Recognition of the amidase AmpD by a designed minibinder

The surface that the binder covered on the bacterial 1,6-anhydro-N-acetylmuramyl-L-alanine amidase AmpD consisted largely of loops and neighbouring helices. It offered aromatic and proline rings for nonpolar packing, along with acidic side chains and exposed backbone for polar pairing. All structures and binding outcomes described here were computed, not measured.

Target sequence: MQTTLRLDPESGWMQGIEHIASSNYNQRPSDEVSLLILHNISLPPGQFGTGMVDALFTNQLPAEQHPYFQEIKTLRVSAHFLIERDGKIKQYVSCHNRAWHAGISSFHGRENCNDYSIGIELEGTDWTPYTNEQYQQLRRLIKEIKKHFPLITDSRICGHSDVAPGRKTDPGPTFDWKRIR

Starting sequence of the 94-residue minibinder: KKIYKAYGVGATPEPNLLGDNSIKFQLNRKAFKNDKEVKKTQKKILKIMQKYDPIDYSLTNRYELPSEESLIKLFDELKSKFPKEILSIVEYSE

Predicted complex (target, then binder):
């Protein structure tokens, strides 16, 4: 029933999950992967399980279907992973590549967090509690990532709000950090 | 009628592309001792906002409120409670 998560160290793709290749990435300036950043996302806002996050990250957002999609249709963004409300994990970008998720950011005085981080999106909002399935699968995903990127210690797993304080709020006040520590 | 309100250092009204009753805010990092204090204030703001049943437009860092009345109340409460901490609030209403 539960698939085995195994990162392929050569490709940087996680085995046992759905792969939806995004073109919204570039090469990291070095091979360092030392930070993990948690995000939330819902498309349309407050709605889940719509397939629209896949569409956003692959530049296929159907702009006519929602005013928000019209506003954001020109964004070129991605994350490495998404965990949907039911715990399904998808991957869009190789862990060896630079996904476009953090924006203007800093961690302990070092800017450009996309350069050295892995981004995980959680389907959710700042005020919607995350599901037990999401926490279970997030723990499994983090465990496998830490095996292959040992510079990602517990103190280097943070929220978008930690690297862009005052600008970003996700994963929001409902995220229970104790459930992944 | 459209209402464009902004305050704080560098605040600039912007046209609302998604419709009415949206608010966007940004915290003034210079008003805080460190990033930890920024996050504490941000958490307080989010708890205040929750009372007004907001819809989170996270990719554009803004929130839609269910009515013009709730938007005005939220704007006034945030301005009153965080006069130095909020760098800008831009409110859109019709």
């Amino acid at each position: 029933m539960q698939t085995t998560l195994r990162l392929d160290p050569e490709s940087g793709w996680m085995q046992g999950i759905e792969h939806i290749a995004s073109s919204n990435y570039n090469q990291r300036p070095s091979d360092e992967v030392s930070l993990l950043i948690l995000h939330n996302i819902s498309l349309p806002p407050g709605q889940f399980g719509t397939g629209m996050v896949d569409a956003l990250f692959t530049n296929q957002l159907p702009a006519e279907q929602h005013p928000y999609f019209q506003e954001i249709k020109t964004l070129r963004v991605s994350a490495h992973f998404l965990i949907e409300r039911d715990g399904k994990i998808k991957q869009y970008v190789s862990c060896h590549n630079r996904a476009w998720h953090a924006g203007i950011s800093s961690f302990h005085g070092r800017e450009n967090c996309n350069d050295y981080s892995i981004g995980i999106e959680l389907e959710g909002t700042d005020w919607t509690p995350y599901t037990n399935e999401q926490y279970q699968q997030l723990r499994r995903l983090i465990k496998e990532i830490k095996k292959h990127f040992p510079l990602i210690t517990d103190s280097r797993i943070c929220g978008h709000s930690d690297v862009a304080p005052g600008r970003k709020t996700d994963p929001g006040p409902t995220f229970d950090w104790k459930r992944i520590r | 009628k459209k209402i464009y309100k902004a305050y704080g250092v560098g605040a600039t009204p912007e046209p609302n592309l998604l419709g009415d009753n949206s608010i966007k805010f940004q915290l003034n990092r210079k008003a805080f001792k460190n990033d930890k204090e920024v996050k504490k204030t941000q958490k307080k703001i989010l708890k205040i906002m929750q009372k007004y049943d907001p819809i989170d437009y996270s990719l554009t860092n803004r929130y839609e409120l269910p009515s013009e009345e709730s938007l005005i109340k939220l704007f006034d409460e945030l301005k009153s409670k965080f006069p130095k901490e909020i760098l800008s609030i831009v409110e859109y209403s019709e």

In the starting model, the binder's first helix ran from the target's Pro165 and Asp162 to its Trp127. The binder's third and fourth strands and their connecting loop reached the target's Pro45, Tyr68 and Glu71, and its second strand lay against the target's Gly166. Each variant carried one substitution in the best binder so far, the incumbent, and was compared with it.

Arg29→Lys, in a binder loop, was in summary a neutral change for predicted binding. The arginine had no steady partner, whereas the lysine rested against the target's Pro165. Elsewhere, the binder's Leu18 left the target's Tyr68. The substitution preserved the positive charge and seemingly traded contacts of similar worth, so the starting design remained the incumbent.

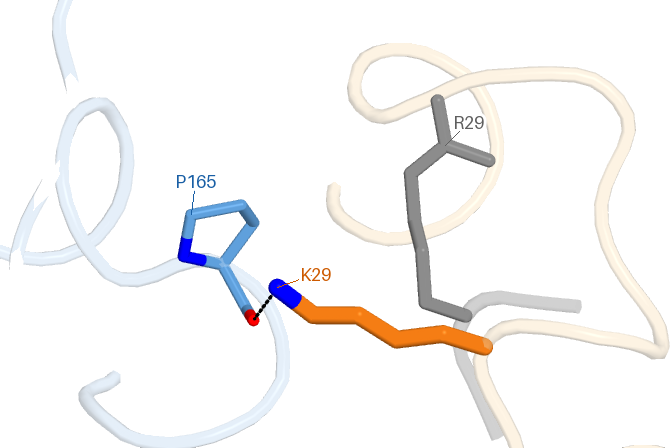
Binder substitution Arg29→Lys beside the target's Pro165, with the old side chain in gray, the new one in orange and the target's residue in blue. Throughout, dashed lines are the polar contacts of just the one model drawn; a bond that most other predictions lack is treated as absent in the text.

Leu27→Gly, in the second strand, yielded a binder predicted to grip the target far less firmly than the incumbent. The leucine had lain against the target's Gly166, and without it the binder could not be placed reliably. A target glycine leaves its backbone open to a covering side chain. The substitution removed that cover and may also have loosened the strand, and it was not kept.

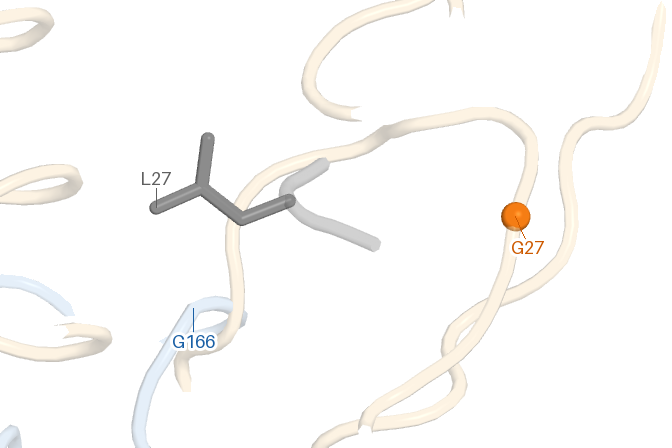
Leu27→Gly near the target's Gly166, with the variant laid onto the incumbent's pose.

For Ile89→Leu, in the fifth strand, the predicted consequence was a large improvement in binding. Neither side chain made steady contact with the target. Elsewhere, the binder's Arg29 settled on the target's Pro165 and its Tyr63 formed hydrogen bonds to the target's Asp126 and Thr169, while its Leu18 lost the target's Tyr68. Moving the side chain's branch point may have adjusted packing within the binder, but no direct contact explained the gain. This variant became the incumbent.

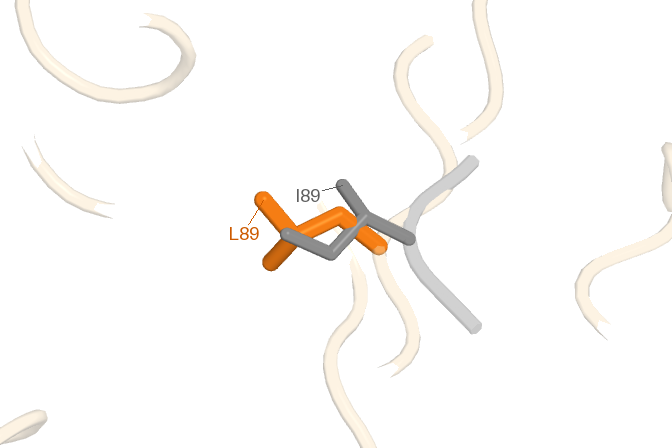
Ile89→Leu in the binder, with no target residue close enough to be drawn.

Arg29→Lys, made again in the new incumbent, amounted to a predicted setback. The loop arginine now lay on the target's Pro165, which the shorter lysine only grazed. Unlike in the starting design, there was a contact to lose, which may be why the same substitution fared differently. Arginine was retained.

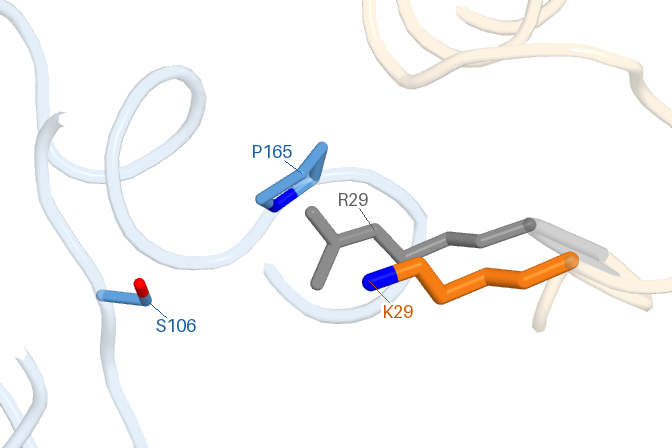
Arg29→Lys with the target's Ser106 and Pro165.

Arg62→Phe, in the fourth strand, gave a binder expected to hold the target much more weakly. The arginine had formed a salt bridge with the target's Glu71, and the phenylalanine found no lasting partner. The binder's Leu59 and Thr60 also slipped off the target's Ile72 and Glu71, respectively. An uncharged ring cannot balance a carboxylate, and new contacts from the binder's Leu18 and Thr60 to the target's Tyr68 apparently did not compensate. The incumbent stood.

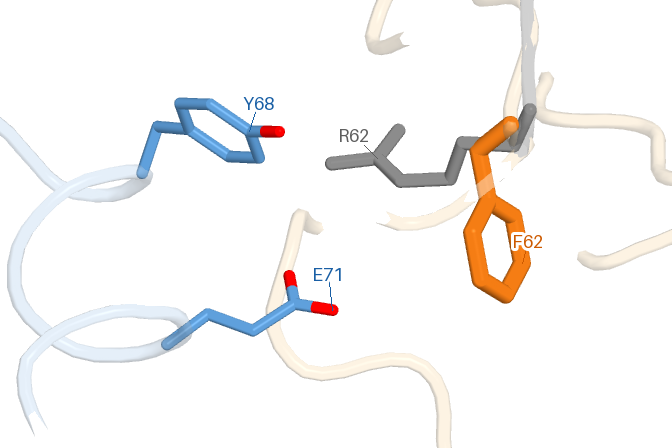
Arg62→Phe with the target's Tyr68 and Glu71.

With Pro54→Ile, in the loop after the first helix, modelled binding worsened sharply. Isoleucine touched the target's Trp127, as proline had, and the losses lay elsewhere. The binder's Arg29 and Leu59 parted from the target's Pro165 and Ile41, and its Asp56 lost a hydrogen bond to the backbone of the target's Asp126. Proline's ring restrains the backbone, so it probably set a loop shape that another nonpolar residue could not maintain. The proline stayed.

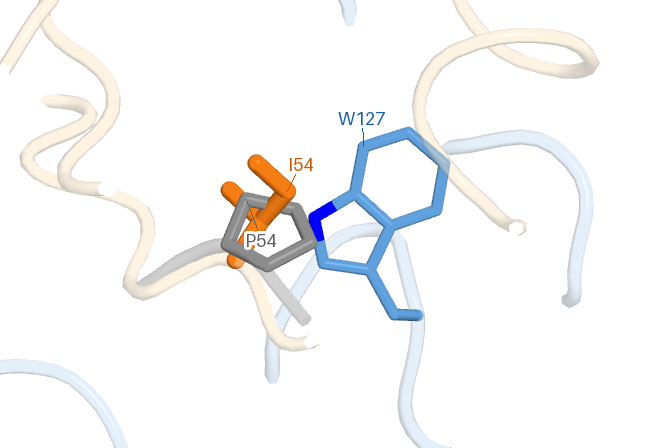
Pro54→Ile with the target's Trp127.

The computed result for Lys79→Val, in the second helix, was a neutral change. Neither residue engaged the target steadily. The backbone of the binder's Thr60 gained a hydrogen bond to the target's Tyr68, while the binder's Leu59 lost the target's Ile72. The charge at this remote position seemed to matter little, and the substitution was not carried forward.

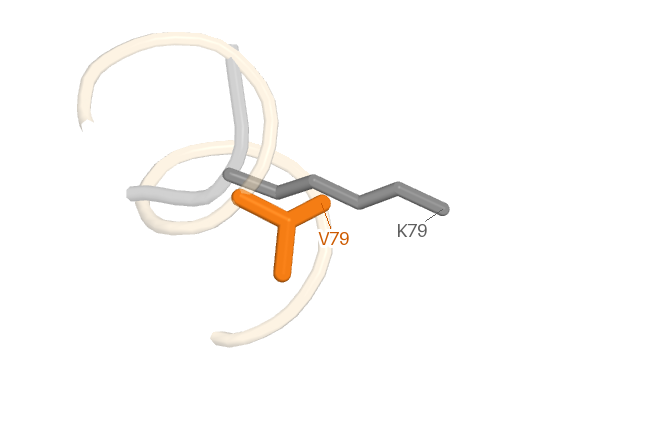
Lys79→Val in the binder, with no target residue near enough to be drawn.

Tyr57→Lys, in the third strand, yielded a binder predicted to grip about as firmly as the incumbent. Like the tyrosine, the lysine lay against the target's Pro45 and Tyr68, and its backbone added a hydrogen bond to the latter. Contacts were also reshuffled at the binder's adjacent Ser58 and Leu59. Lysine's hydrocarbon stem presumably stood in for the aromatic ring. The incumbent was unchanged.

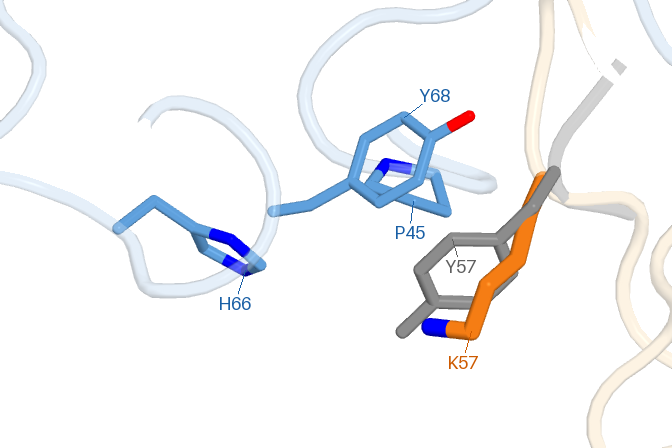
Tyr57→Lys with the target's Pro45, His66 and Tyr68.

The consequence of Asp56→Gln, also in the third strand, was that predicted binding improved. The aspartate had hydrogen-bonded to the backbone of the target's Asp126, at the price of bringing like charges together. Glutamine kept that bond, added one to the Asp126 side chain and packed against the residue. Elsewhere, the binder's Lys43 reached the target's Pro173 and its Ser58 backbone bonded to the target's Tyr68, although its Thr60 left that tyrosine and its Tyr63 gave up the hydrogen bonds gained earlier. Replacing a repelled carboxylate with a neutral hydrogen-bond donor was the likeliest source of the gain. This variant, which also carried Ile89→Leu, became the incumbent.

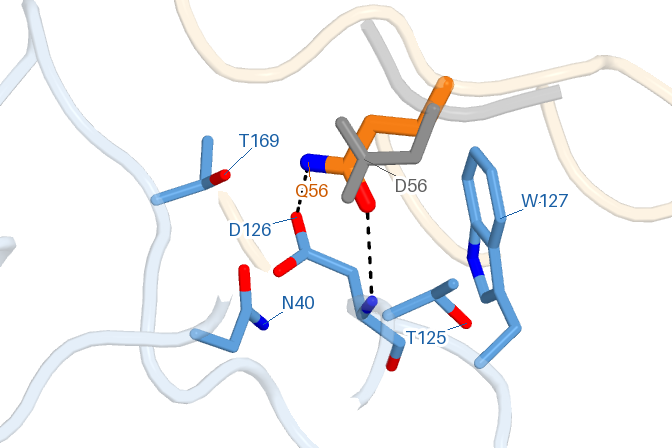
Asp56→Gln with the target's Asn40, Thr125, Asp126, Trp127 and Thr169.

Lys51→Glu, in the first helix, came out as a neutral change in the prediction. Neither side chain had a steady partner on the target, although the binder's Lys43 lost its contact with the target's Pro173. Reversing the charge here was apparently tolerated, but the substitution was not adopted.

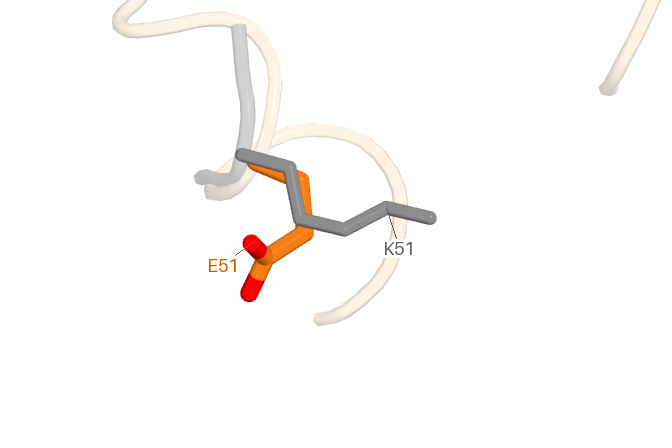
Lys51→Glu in the binder, with no target residue close enough to be shown.

Leu27→Gln, in the second strand, produced a binder with a far weaker predicted grip. The leucine had both covered the target's Gly166 and shared a backbone-to-backbone hydrogen bond with it, whereas the variant had no dependable bound arrangement. Glutamine has the same backbone groups and similar bulk, but a polar tip. Taken with the glycine variant, this suggested that the site needed nonpolar bulk. Leucine was kept.

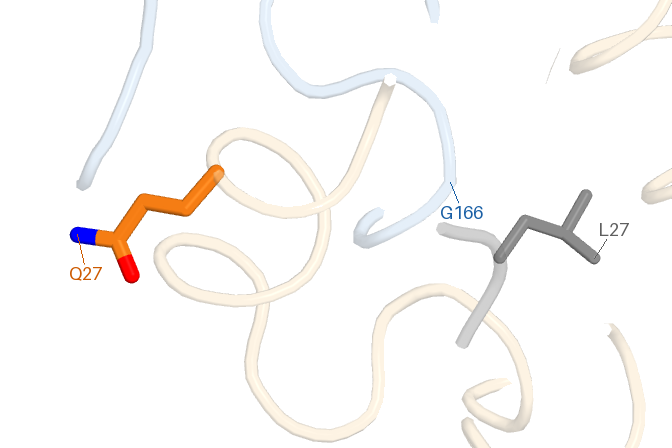
Leu27→Gln near the target's Gly166, with the variant superimposed on the incumbent's pose.

For Gln50→Met, in the first helix, computed binding worsened greatly. The glutamine had rested against the target's Trp127, but the variant's placement was too uncertain for new contacts to be read. Methionine often suits aromatic rings, so the contacts did not explain the loss. The polar amide may have suited a partly exposed position better, and it was retained.

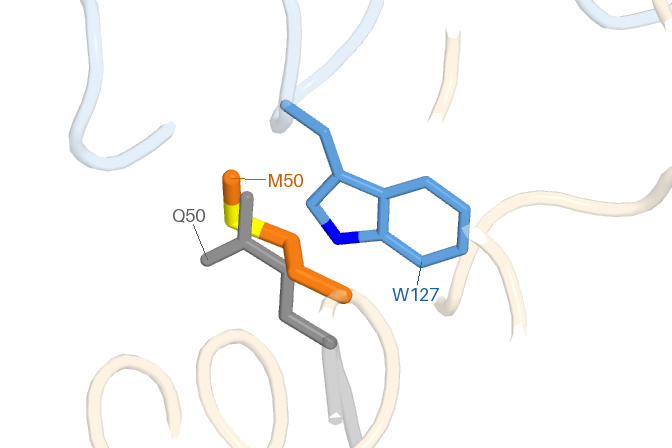
Gln50→Met with the target's Trp127.

Leu18→Phe, in a loop, yielded a binder expected to hold on about as well as the incumbent. The leucine had touched the target's Glu71, and the larger ring extended to the target's Pro67 and Gln70 as well. The binder's Gln56 also gained a hydrogen bond to the target's Thr169. The broader contact brought no clear predicted benefit, and the incumbent stood.

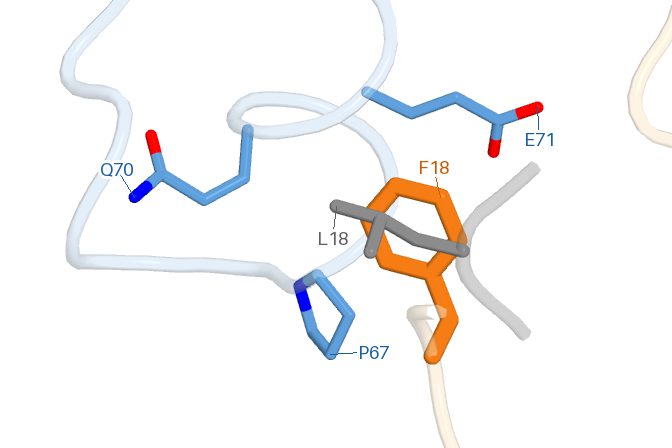
Leu18→Phe with the target's Pro67, Gln70 and Glu71.

The predicted result for Leu18→Asn, at the same loop position, was a neutral change. Asparagine replaced packing against the target's Glu71 with a hydrogen bond to it, while the binder's Lys43 lost the target's Pro173. Aliphatic, aromatic and polar side chains had thus served about equally, as might be expected at the rim of an interface. Leucine stayed.

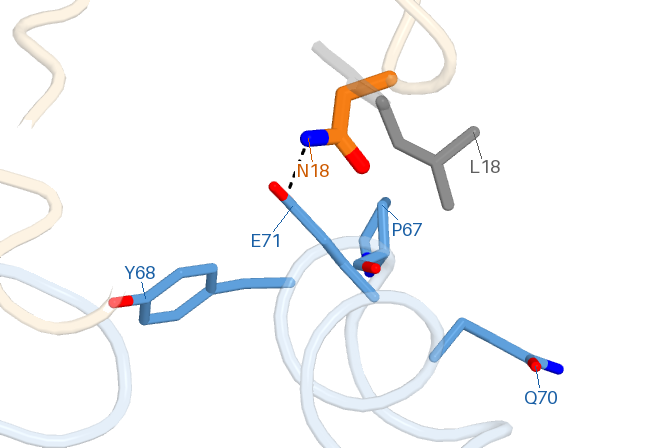
Leu18→Asn with the target's Pro67, Tyr68, Gln70 and Glu71.

With Leu17→Ala, in the same loop, modelled binding held roughly level. The leucine had only brushed the target's Glu71, and the alanine made no steady contact. Shortening the side chain probably removed little that mattered to the interface, and the incumbent was not displaced.

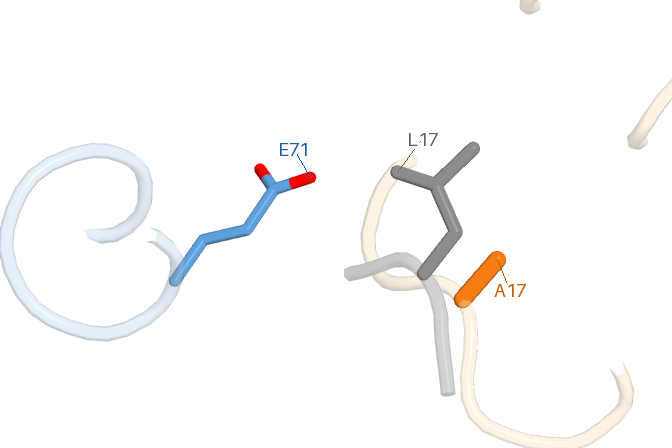
Leu17→Ala with the target's Glu71.

Lys39→Tyr, in the first helix, amounted to a large predicted setback. The lysine had lain along the target's Asp162 and formed a salt bridge with it, whereas no convincing complex emerged for the variant. Tyrosine lacks the complementary charge, and its rigid ring may also have fitted poorly where a flexible chain had been. The substitution was discarded.

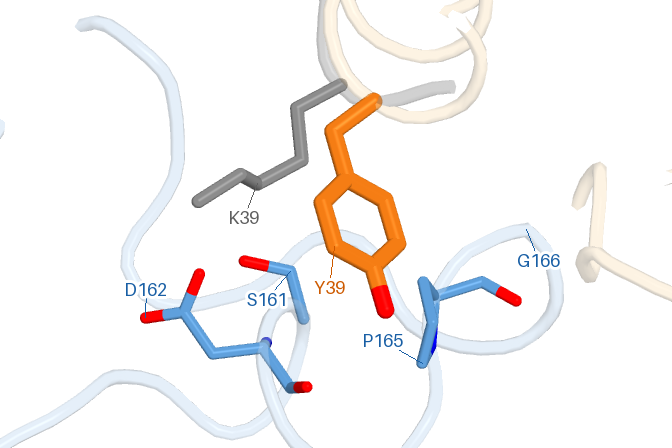
Lys39→Tyr with the target's Ser161, Asp162, Pro165 and Gly166, the variant being laid onto the incumbent's pose.

The best design overall carried Ile89→Leu and Asp56→Gln. It was predicted to bind far better than the starting design, and its interface was modelled with confidence.

Final sequence: KKIYKAYGVGATPEPNLLGDNSIKFQLNRKAFKNDKEVKKTQKKILKIMQKYDPIQYSLTNRYELPSEESLIKLFDELKSKFPKEILSLVEYSE

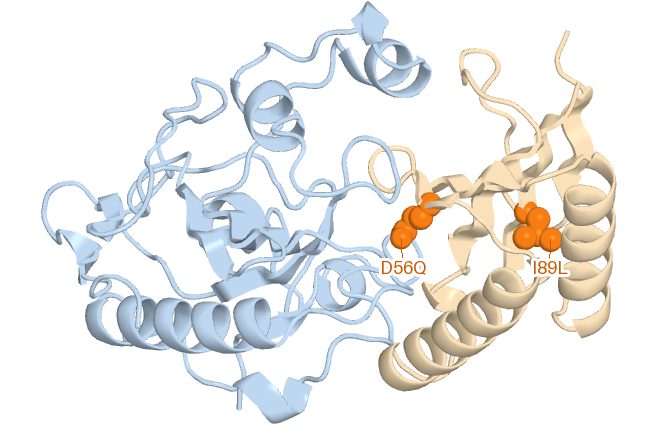
The whole final complex, with the target in pale blue, the binder in pale orange and the side chains that differ from the start as orange spheres.

The predictions favored a binder that complemented the target's acidic residues, with positive side chains at binder positions 39 and 62 for the target's Asp162 and Glu71, and a neutral hydrogen-bond donor at 56 for its Asp126. They also favored nonpolar leucine at binder position 27 over the target's Gly166, and glutamine at 50 and proline at 54 beside its Trp127. Away from the interface, leucine was preferred at binder position 89, and in its presence arginine did better than lysine at 29, against the target's Pro165. The binder's Gln42, Leu46 and the stretch from Ser58 to Asn61 also lined the interface, but were never varied.

Binder positions 17, 18, 51, 57 and 79 tolerated the substitutions tried, without predicted gain. The predictions argued against aromatic rings in place of the salt bridges, a negative charge beside the target's Asp126, glycine or a polar side chain at binder position 27, methionine at 50, and loss of the proline at 54.